Antibody Fv mutants against a methylated-DNA--[protein]-cysteine S-methyltransferase

The target is methylated-DNA--[protein]-cysteine S-methyltransferase from a Deltaproteobacteria bacterium.

Target sequence: MTRYQSKVNFPPIAGIEIEVSKLGLRRLILLPGEYFKKYKLSGSRTTLADNWCDKLDLVLEVETQLLEYLEGRRRSFSIPLDLDIGTDFQKRVWGILQEIPYGCYSTYKEIAKKAGKPHAARAVGNACAANPIPIIIPCHRVIRTDGRLGGYTSCVNAKKALLMLEGAI

Starting Fv, with the heavy chain (HC) and light chain (LC) each numbered sequentially: VH: QVQLVQSGAEVKKPGASVKVSCKASGYTFTIFDMNWVRQAPGQGLEWIGWIDREDDDAKYNEKFKGRVTMTRDTSISTAYMELSRLRSDDTAVYYCATEIYQYYELDYYWGQGTLVTVSS VL: DIQMTQSPSSLSASVGDRVTITCKASQNIYDVLAWFQQKPGKAPKALIYSAKRLASGVPSRFSGSGSGTDFTLTISSLQPEDFATYYCQQDFSESWTFGQGTKLEIK

Predicted structure:
């Protein structure tokens, strides 16, 4: 499994950590500014490979597409995802999330309805909190029925910034 | 490291109220629900309710509706469960518990429990 | 709401035995089910989440299986420290619902 860190400038997101497997992008971590202040990581990129192999091209493509998105130049992603570790219910929810268009949002209740379980909005919220690949699986595009944003476990306060980037709010 | 630390044991008379606290640390308190569960002596686990991660709204087991109130103070990462009009069959250990989701992983954390004894 | 029926209510087994505990949900909960171990005087400890995922620090002799309505906890080779009460729990609906528990006694 290959891990890679890159510095970004999209407050409150200050960096990203990209983890790929043989099957695709497995995990994306959004790194807050306190992380970089504490550790003072190198320049715009750092490679932290435990077991490096021929997946560098995928890592760099993920980085490129994410940077383009954060700069407002990309609206969709073409990255193979490795979601095999997800539970059946999590993968069902994450699949529905990927159908939410750029610049739009849905509600936890609407996602539950699409999952065939209209009374499972809490379980949907838990599946959103478990999202291993934020942004590309757009859990930031799911809000509460009353219009409040809800939580965002990937990076505190990043949800509002991502929705504003997309012009959804 | 995630910890849930509860207030100490209480002895109450029937008709009184009890308020149990649960102080959380090691995670972002405001983005995960807090559940309350009790266990009467020699009995199984019984869910009382939860307080919503996002707006301090609460859902209660119908058995306790009208007698239970769940609140929290996010400035000190502490959740509270208050049970009123206590009866002898409310004698139990009361637990706070949370489920924390991170990157397709789920962890459960429980407080140490608070014994509430209701006797005349 | 969703009822969880657990069996057996108690059982006795010897060290080294394979032990199976079952849990049935009154409706489809996909794989949103956890198994807990509780020793006397202690809070419950998670063993399995999402029906079959091993919780952190839990020995590999514990395993879970099932989905939908029928779920199983298995201990492949019982150890003396496994003496406890075991609970299943659903987290799919608006509430948590626990099975009634299975008390495991070591002969």
């Amino acid at each position: 499994m290959t891990r890679y860190q890159s510095k970004v400038n999209f407050p409150p997101i200050a960096g990203i950590e990209i983890e790929v497997s043989k099957l695709g992008l497995r995990r994306l971590i959004l790194l807050p500014g306190e992380y970089f202040k504490k550790y003072k990581l190198s320049g715009s990129r750092t490679t932290l490979a435990d077991n490096w192999c021929d997946k560098l091209d995928l890592v760099l493509e993920v980085e490129t597409q994410l940077l383009e998105y954060l700069e407002g130049r990309r609206r969709s992603f073409s990255i193979p995802l490795d979601l095999d570790i997800g539970t059946d219910f999590q993968k069902r929810v994450w699949g529905i999330l990927q159908e939410i268009p750029y610049g739009c949002y849905s509600t936890y209740k609407e996602i539950a309805k699409k999952a065939g379980k209209p009374h499972a909005a809490r379980a949907v919220g838990n599946a959103c909190a478990a999202n291993p690949i934020p942004i590309i699986i757009p859990c930031h595009r799911v809000i509460r029925t009353d219009g409040r944003l809800g939580g965002y476990t990937s990076c505190v306060n990043a949800k509002k910034a991502l929705l504003m980037l997309e012009g959804a709010i | 490291q995630v910890q849930l630390v509860q207030s100490g044991a209480e002895v109450k008379k029937p008709g009184a109220s009890v308020k149990v606290s649960c102080k959380a640390s090691g995670y972002t308190f405001t983005i995960f629900d807090m559940n309350w569960v009790r266990q009467a002596p020699g009995q199984g686990l019984e869910w009382i309710g939860w307080i919503d991660r996002e707006d301090d709204d609460a859902k209660y087991n119908e058995k306790f509706k009208g007698r239970v109130t769940m609140t929290r103070d996010t400035s000190i990462s502490t959740a509270y469960m208050e049970l009123s009009r206590l009866r002898s069959d409310d004698t139990a250990v009361y637990y706070c518990a949370t489920e924390i989701y991170q990157y397709y992983e789920l962890d459960y954390y429980w407080g140490q429990g608070t014994l509430v004894t209701v006797s005349s | 709401d969703i009822q969880m029926t657990q069996s057996p209510s108690s059982l006795s087994a010897s060290v080294g035995d394979r032990v199976t505990i079952t849990c049935k949900a009154s409706q489809n909960i996909y794989d949103v089910l956890a198994w807990f171990q509780q020793k006397p005087g202690k809070a419950p400890k998670a063993l399995i989440y999402s029906a079959k995922r091993l919780a952190s620090g839990v020995p590999s002799r514990f395993s879970g299986s099932g989905s939908g309505t029928d779920f199983t906890l298995t201990i492949s080779s019982l150890q003396p420290e496994d003496f406890a009460t075991y609970y299943c729990q659903q987290d799919f609906s608006e509430s948590w619902t626990f099975g009634q528990g299975t008390k495991l006694e070591i002969k």

All structures and outcomes here were computed, and none has been tested experimentally.

In the first mutant, LC D31Y, predicted recognition of the target was far poorer than in the starting design. The CDR-L1 aspartate had rested against target D88 and hydrogen-bonded to its backbone, despite their like charges. With tyrosine, the model could not place the antibody with any confidence. A bulky ring may simply not fit so close to the target backbone.

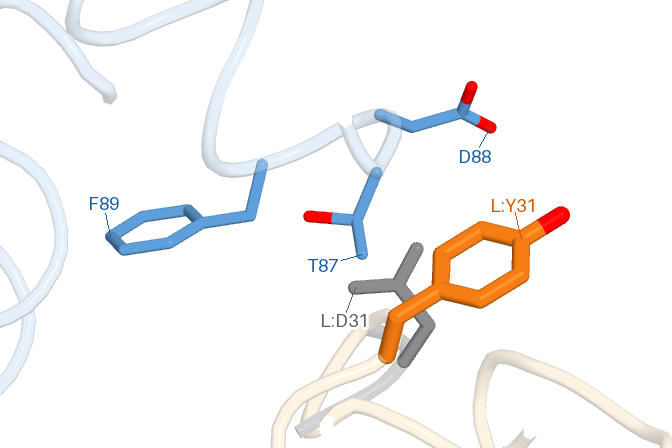
LC D31Y beside target T87, D88 and F89, with the old side chain gray, the new one orange and target residues blue. Only one of the repeated predictions is pictured each time, with dashes for its possible hydrogen bonds; the text counts only contacts that most of the models share.

HC Y104F, in CDR-H3, made the antibody bind no differently in the prediction. Phenylalanine kept the packing on target I85 and the backbone-to-backbone hydrogen bond with A130, but lost tyrosine's hydrogen bond to target R26 and its packing on P132. The hydroxyl seemed dispensable in this background, and tyrosine stayed.

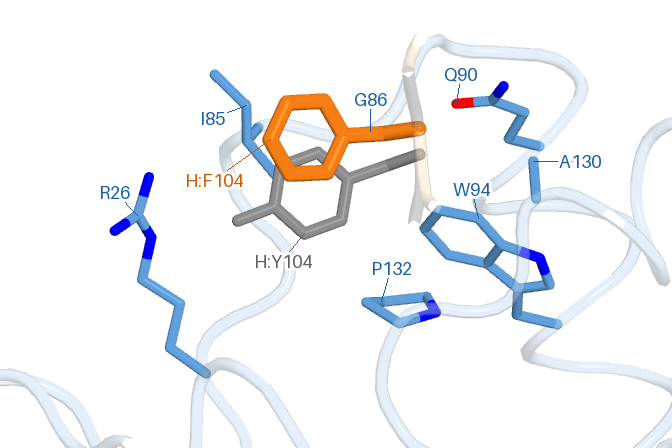
HC Y104F with target R26, I85, A130 and P132.

Applied to the starting design, HC D55N was predicted to be beneficial for binding. The CDR-H2 aspartate had formed salt bridges with target R144 and R148, whereas asparagine kept only the packing on R148. Elsewhere, HC Y103 gained a hydrogen bond to the backbone of target L30, and HC Y104 settled against target R26 and bonded to its backbone. Losing salt bridges hardly explains an improvement, so a better seating of CDR-H3 may have been responsible. This became the best design so far.

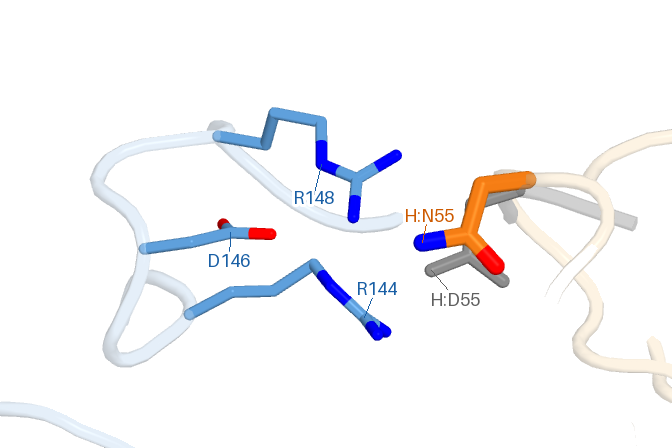
HC D55N near target R144, D146 and R148.

The affinity of the HC D57E mutant was estimated to be close to that of the best design so far. In the D55N background, this CDR-H2 aspartate formed a salt bridge with target R148, while the longer glutamate found no lasting partner. That bridge apparently contributed little, and the change was dropped.

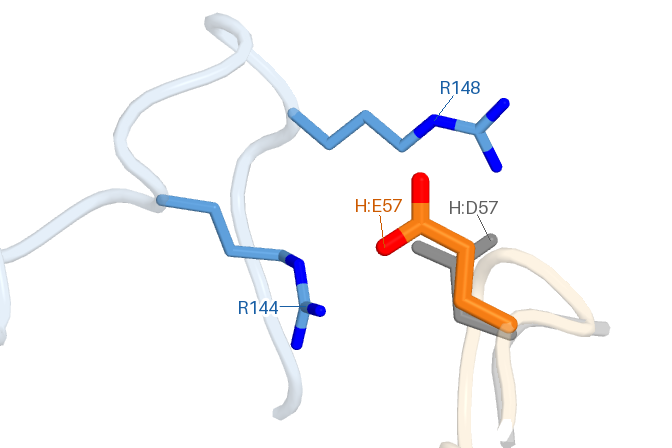
HC D57E near target R144 and R148.

With HC R53K, also in CDR-H2, modelled recognition was about equal to that of the best design so far. Arginine had hydrogen-bonded to target N126. Lysine gave up that bond and lay near the similarly charged target R144. Neither difference seemed to matter much, and arginine was retained.

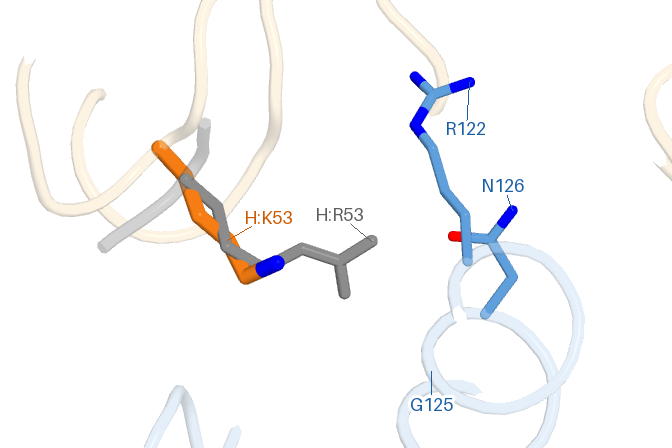
HC R53K with target R122, G125 and N126.

HC E54D made the antibody bind better, according to the model. In the best design so far, this CDR-H2 glutamate lay against target G150 and hydrogen-bonded to its backbone. Aspartate still packed there, but bonded to the backbone of G151 and formed a salt bridge with target R144, as glutamate had before D55N. The shorter side chain probably held its carboxylate where it could reach both partners. Although HC Y103 lost its packing on target R27, the change was carried forward with D55N.

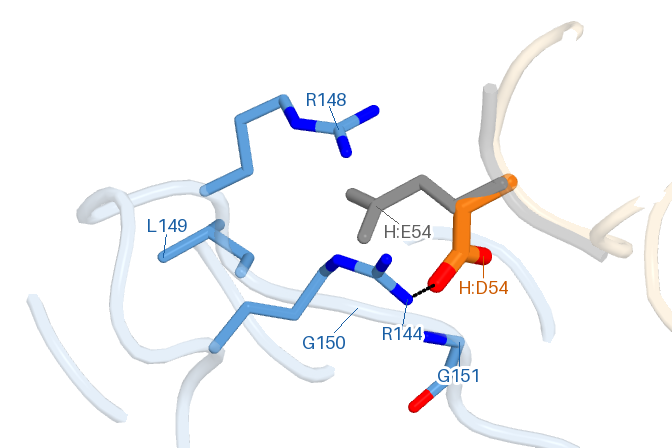
HC E54D with target R144, G150 and G151.

HC Y101W, in CDR-H3, was predicted to be detrimental to binding. Both rings packed on the helical target residues N126, A129 and A130, but only tyrosine hydrogen-bonded to N126. HC E99 picked up a bond to that asparagine, while HC Y103 and Y104 lost theirs to the backbone of target L30 and R26. The larger indole may have nudged the loop out of position, so tyrosine stayed.

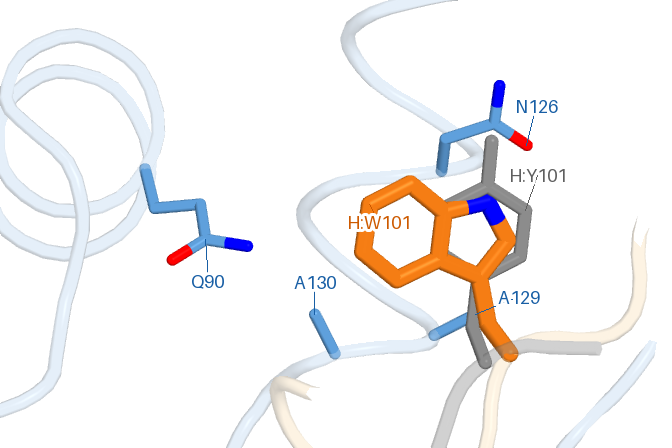
HC Y101W against target N126, A129 and A130.

For LC W96E, estimated affinity was lower than that of the best design so far. The CDR-L3 tryptophan had only grazed target R122, whereas glutamate formed a salt bridge with it, and HC N35 added a hydrogen bond. However, HC E99 lost its own bridge to R122, HC E105 lost its bridge to target R27, and the backbone of HC Y104 let go of target Q90. Position 96 typically lies where the two chains meet, so the tryptophan may have been supporting CDR-H3. It was kept.

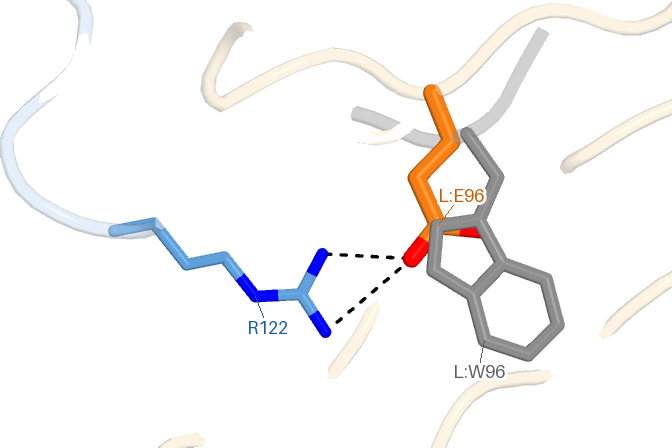
LC W96E beside target R122.

In the HC E99Y mutant, computed recognition was poorer than in the best design so far. This CDR-H3 residue traded a salt bridge with target R122 for packing and hydrogen bonds with both R122 and N126. Meanwhile, HC Y101 lost its bond to target N126, and HC Y103 its bond to the target L30 backbone. The new ring plausibly competed with well-placed neighbors while also removing a charge that suited the arginine. The change was discarded.

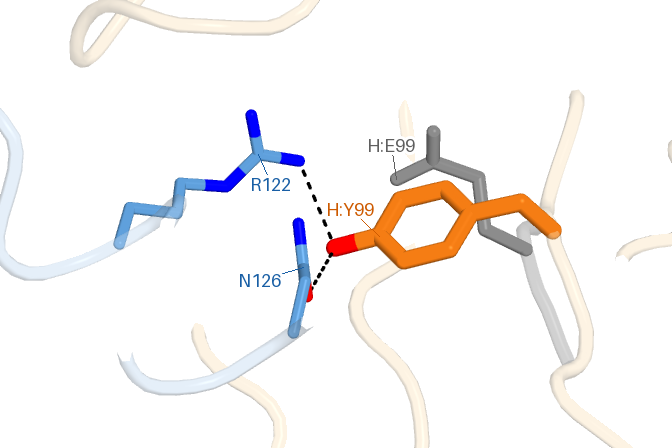
HC E99Y with target R122 and N126.

LC D91S, in CDR-L3, made the antibody bind worse in the model. Aspartate had formed a salt bridge with target R122 and a hydrogen bond with N126, while serine merely brushed target A123. HC E99 also lost its bridge to R122, and HC Y104 its packing on target R27. HC Y103 moved onto R27 and the LC E94 backbone bonded to R122, but this apparently could not replace a carboxylate serving both R122 and N126. Aspartate remained.

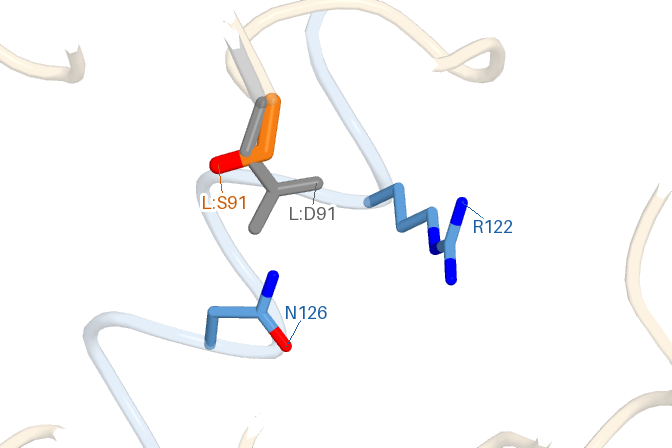
LC D91S near target R122 and N126.

At the next position in CDR-L3, LC F92L was predicted to benefit binding. Leucine preserved the packing on target F89, K117 and A120, giving up only A123, and LC Q27 gained a hydrogen bond to target K117. The smaller hydrophobic side chain may have let the light chain settle more comfortably. The contacts did not fully explain the gain, since HC E99 and E105 lost their salt bridges to target R122 and R27, and LC R53 stopped packing on target T87. F92L joined HC D55N + E54D in the best design so far.

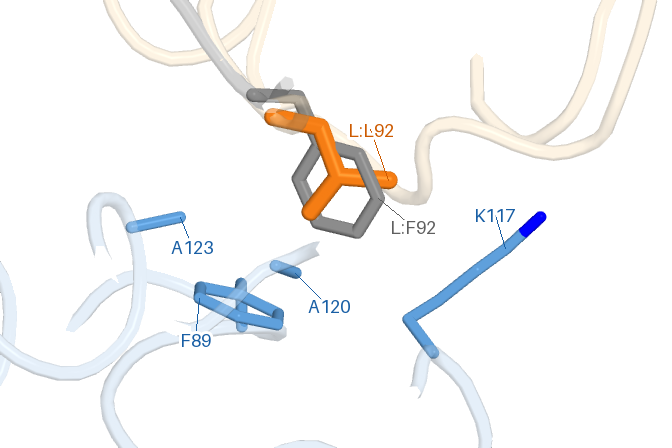
LC F92L among target F89, K117, A120 and A123.

The HC E105T mutant's affinity was estimated to be lower than that of the best design so far. By then, this CDR-H3 glutamate made only glancing contact with target R27, and threonine made no consistent contact with the target. So small a difference did not account for the result, though longer-range attraction to the arginine or an effect on loop shape could have. Glutamate was kept.

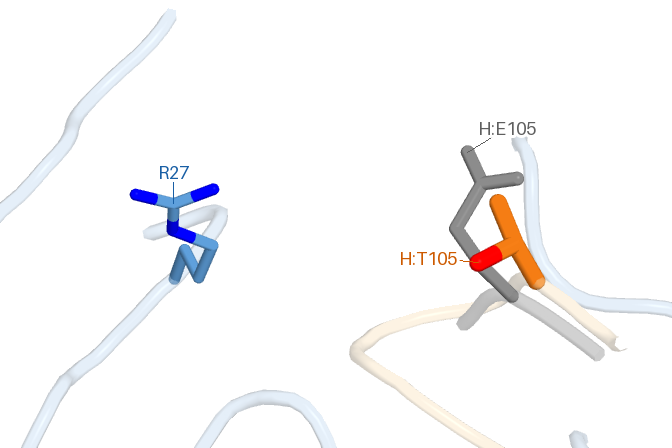
HC E105T near target R27.

When HC D57E was tried on this newer background, predicted recognition again matched that of the best design so far. Aspartate now only skimmed target R144, and glutamate again had no stable contact. HC D54 lost its hydrogen bond to the target G151 backbone without evident cost. Position 57 looked peripheral and stayed aspartate.

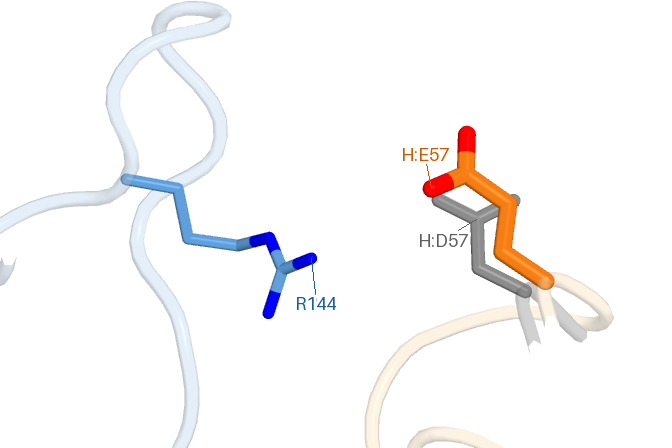
HC D57E near target R144.

LC E94D, in CDR-L3, left the antibody binding about as well as before in the prediction. Glutamate had lain at the fringe of target H119 and R122. Aspartate hydrogen-bonded to the backbone of R122, and its own backbone bonded to that of H119. These additions brought no clear advantage, and the change was not adopted.

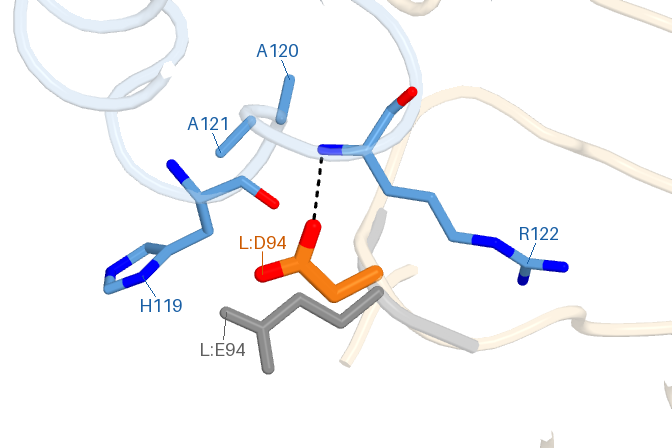
LC E94D beside target H119, A120, A121 and R122.

The best design overall was HC E54D + HC D55N + LC F92L. It had a confidently modelled interface and was predicted to bind far better than the starting design.

Final sequence: VH: QVQLVQSGAEVKKPGASVKVSCKASGYTFTIFDMNWVRQAPGQGLEWIGWIDRDNDDAKYNEKFKGRVTMTRDTSISTAYMELSRLRSDDTAVYYCATEIYQYYELDYYWGQGTLVTVSS VL: DIQMTQSPSSLSASVGDRVTITCKASQNIYDVLAWFQQKPGKAPKALIYSAKRLASGVPSRFSGSGSGTDFTLTISSLQPEDFATYYCQQDLSESWTFGQGTKLEIK

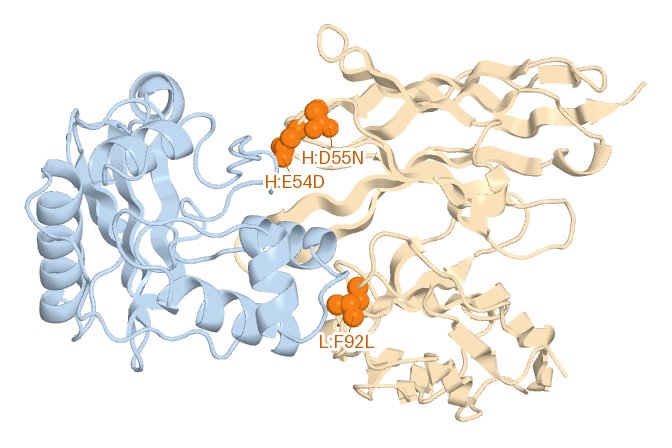
The final complex, with the target pale blue, the antibody pale orange, and HC D54, HC N55 and LC L92 as orange spheres.

For this target, the predictions favored well-placed acids facing its arginines. Target R122 was met by HC D33 and the ring of HC W50. Acids at LC 91 and HC 99 also did better than their replacements, although neither was among the final design's main contacts. Target R144 paired with HC D52 and a short aspartate at HC 54, while neutral asparagine was preferred at HC 55, against R148.

The models also favored aromatic rings in CDR-H3: tyrosine at HC 101 on target N126, A129 and A130, HC Y103 on I29 and P132, and HC Y104 around I85 and P132, where phenylalanine was tolerated early on. Target F89 and K117 were covered by LC Y30 and by LC 92, where leucine outdid phenylalanine. Aspartate suited LC 31, against the target D88 backbone.

The predictions argued against extra bulk at LC 31, HC 99 and HC 101, and against replacing LC W96 with an acid or HC E105 with threonine, even though both had little direct contact. Conservative swaps at HC 53, HC 57 and LC 94 made little difference. A new salt bridge or hydrogen bond did not by itself signal better predicted binding, especially when neighboring residues lost their own contacts.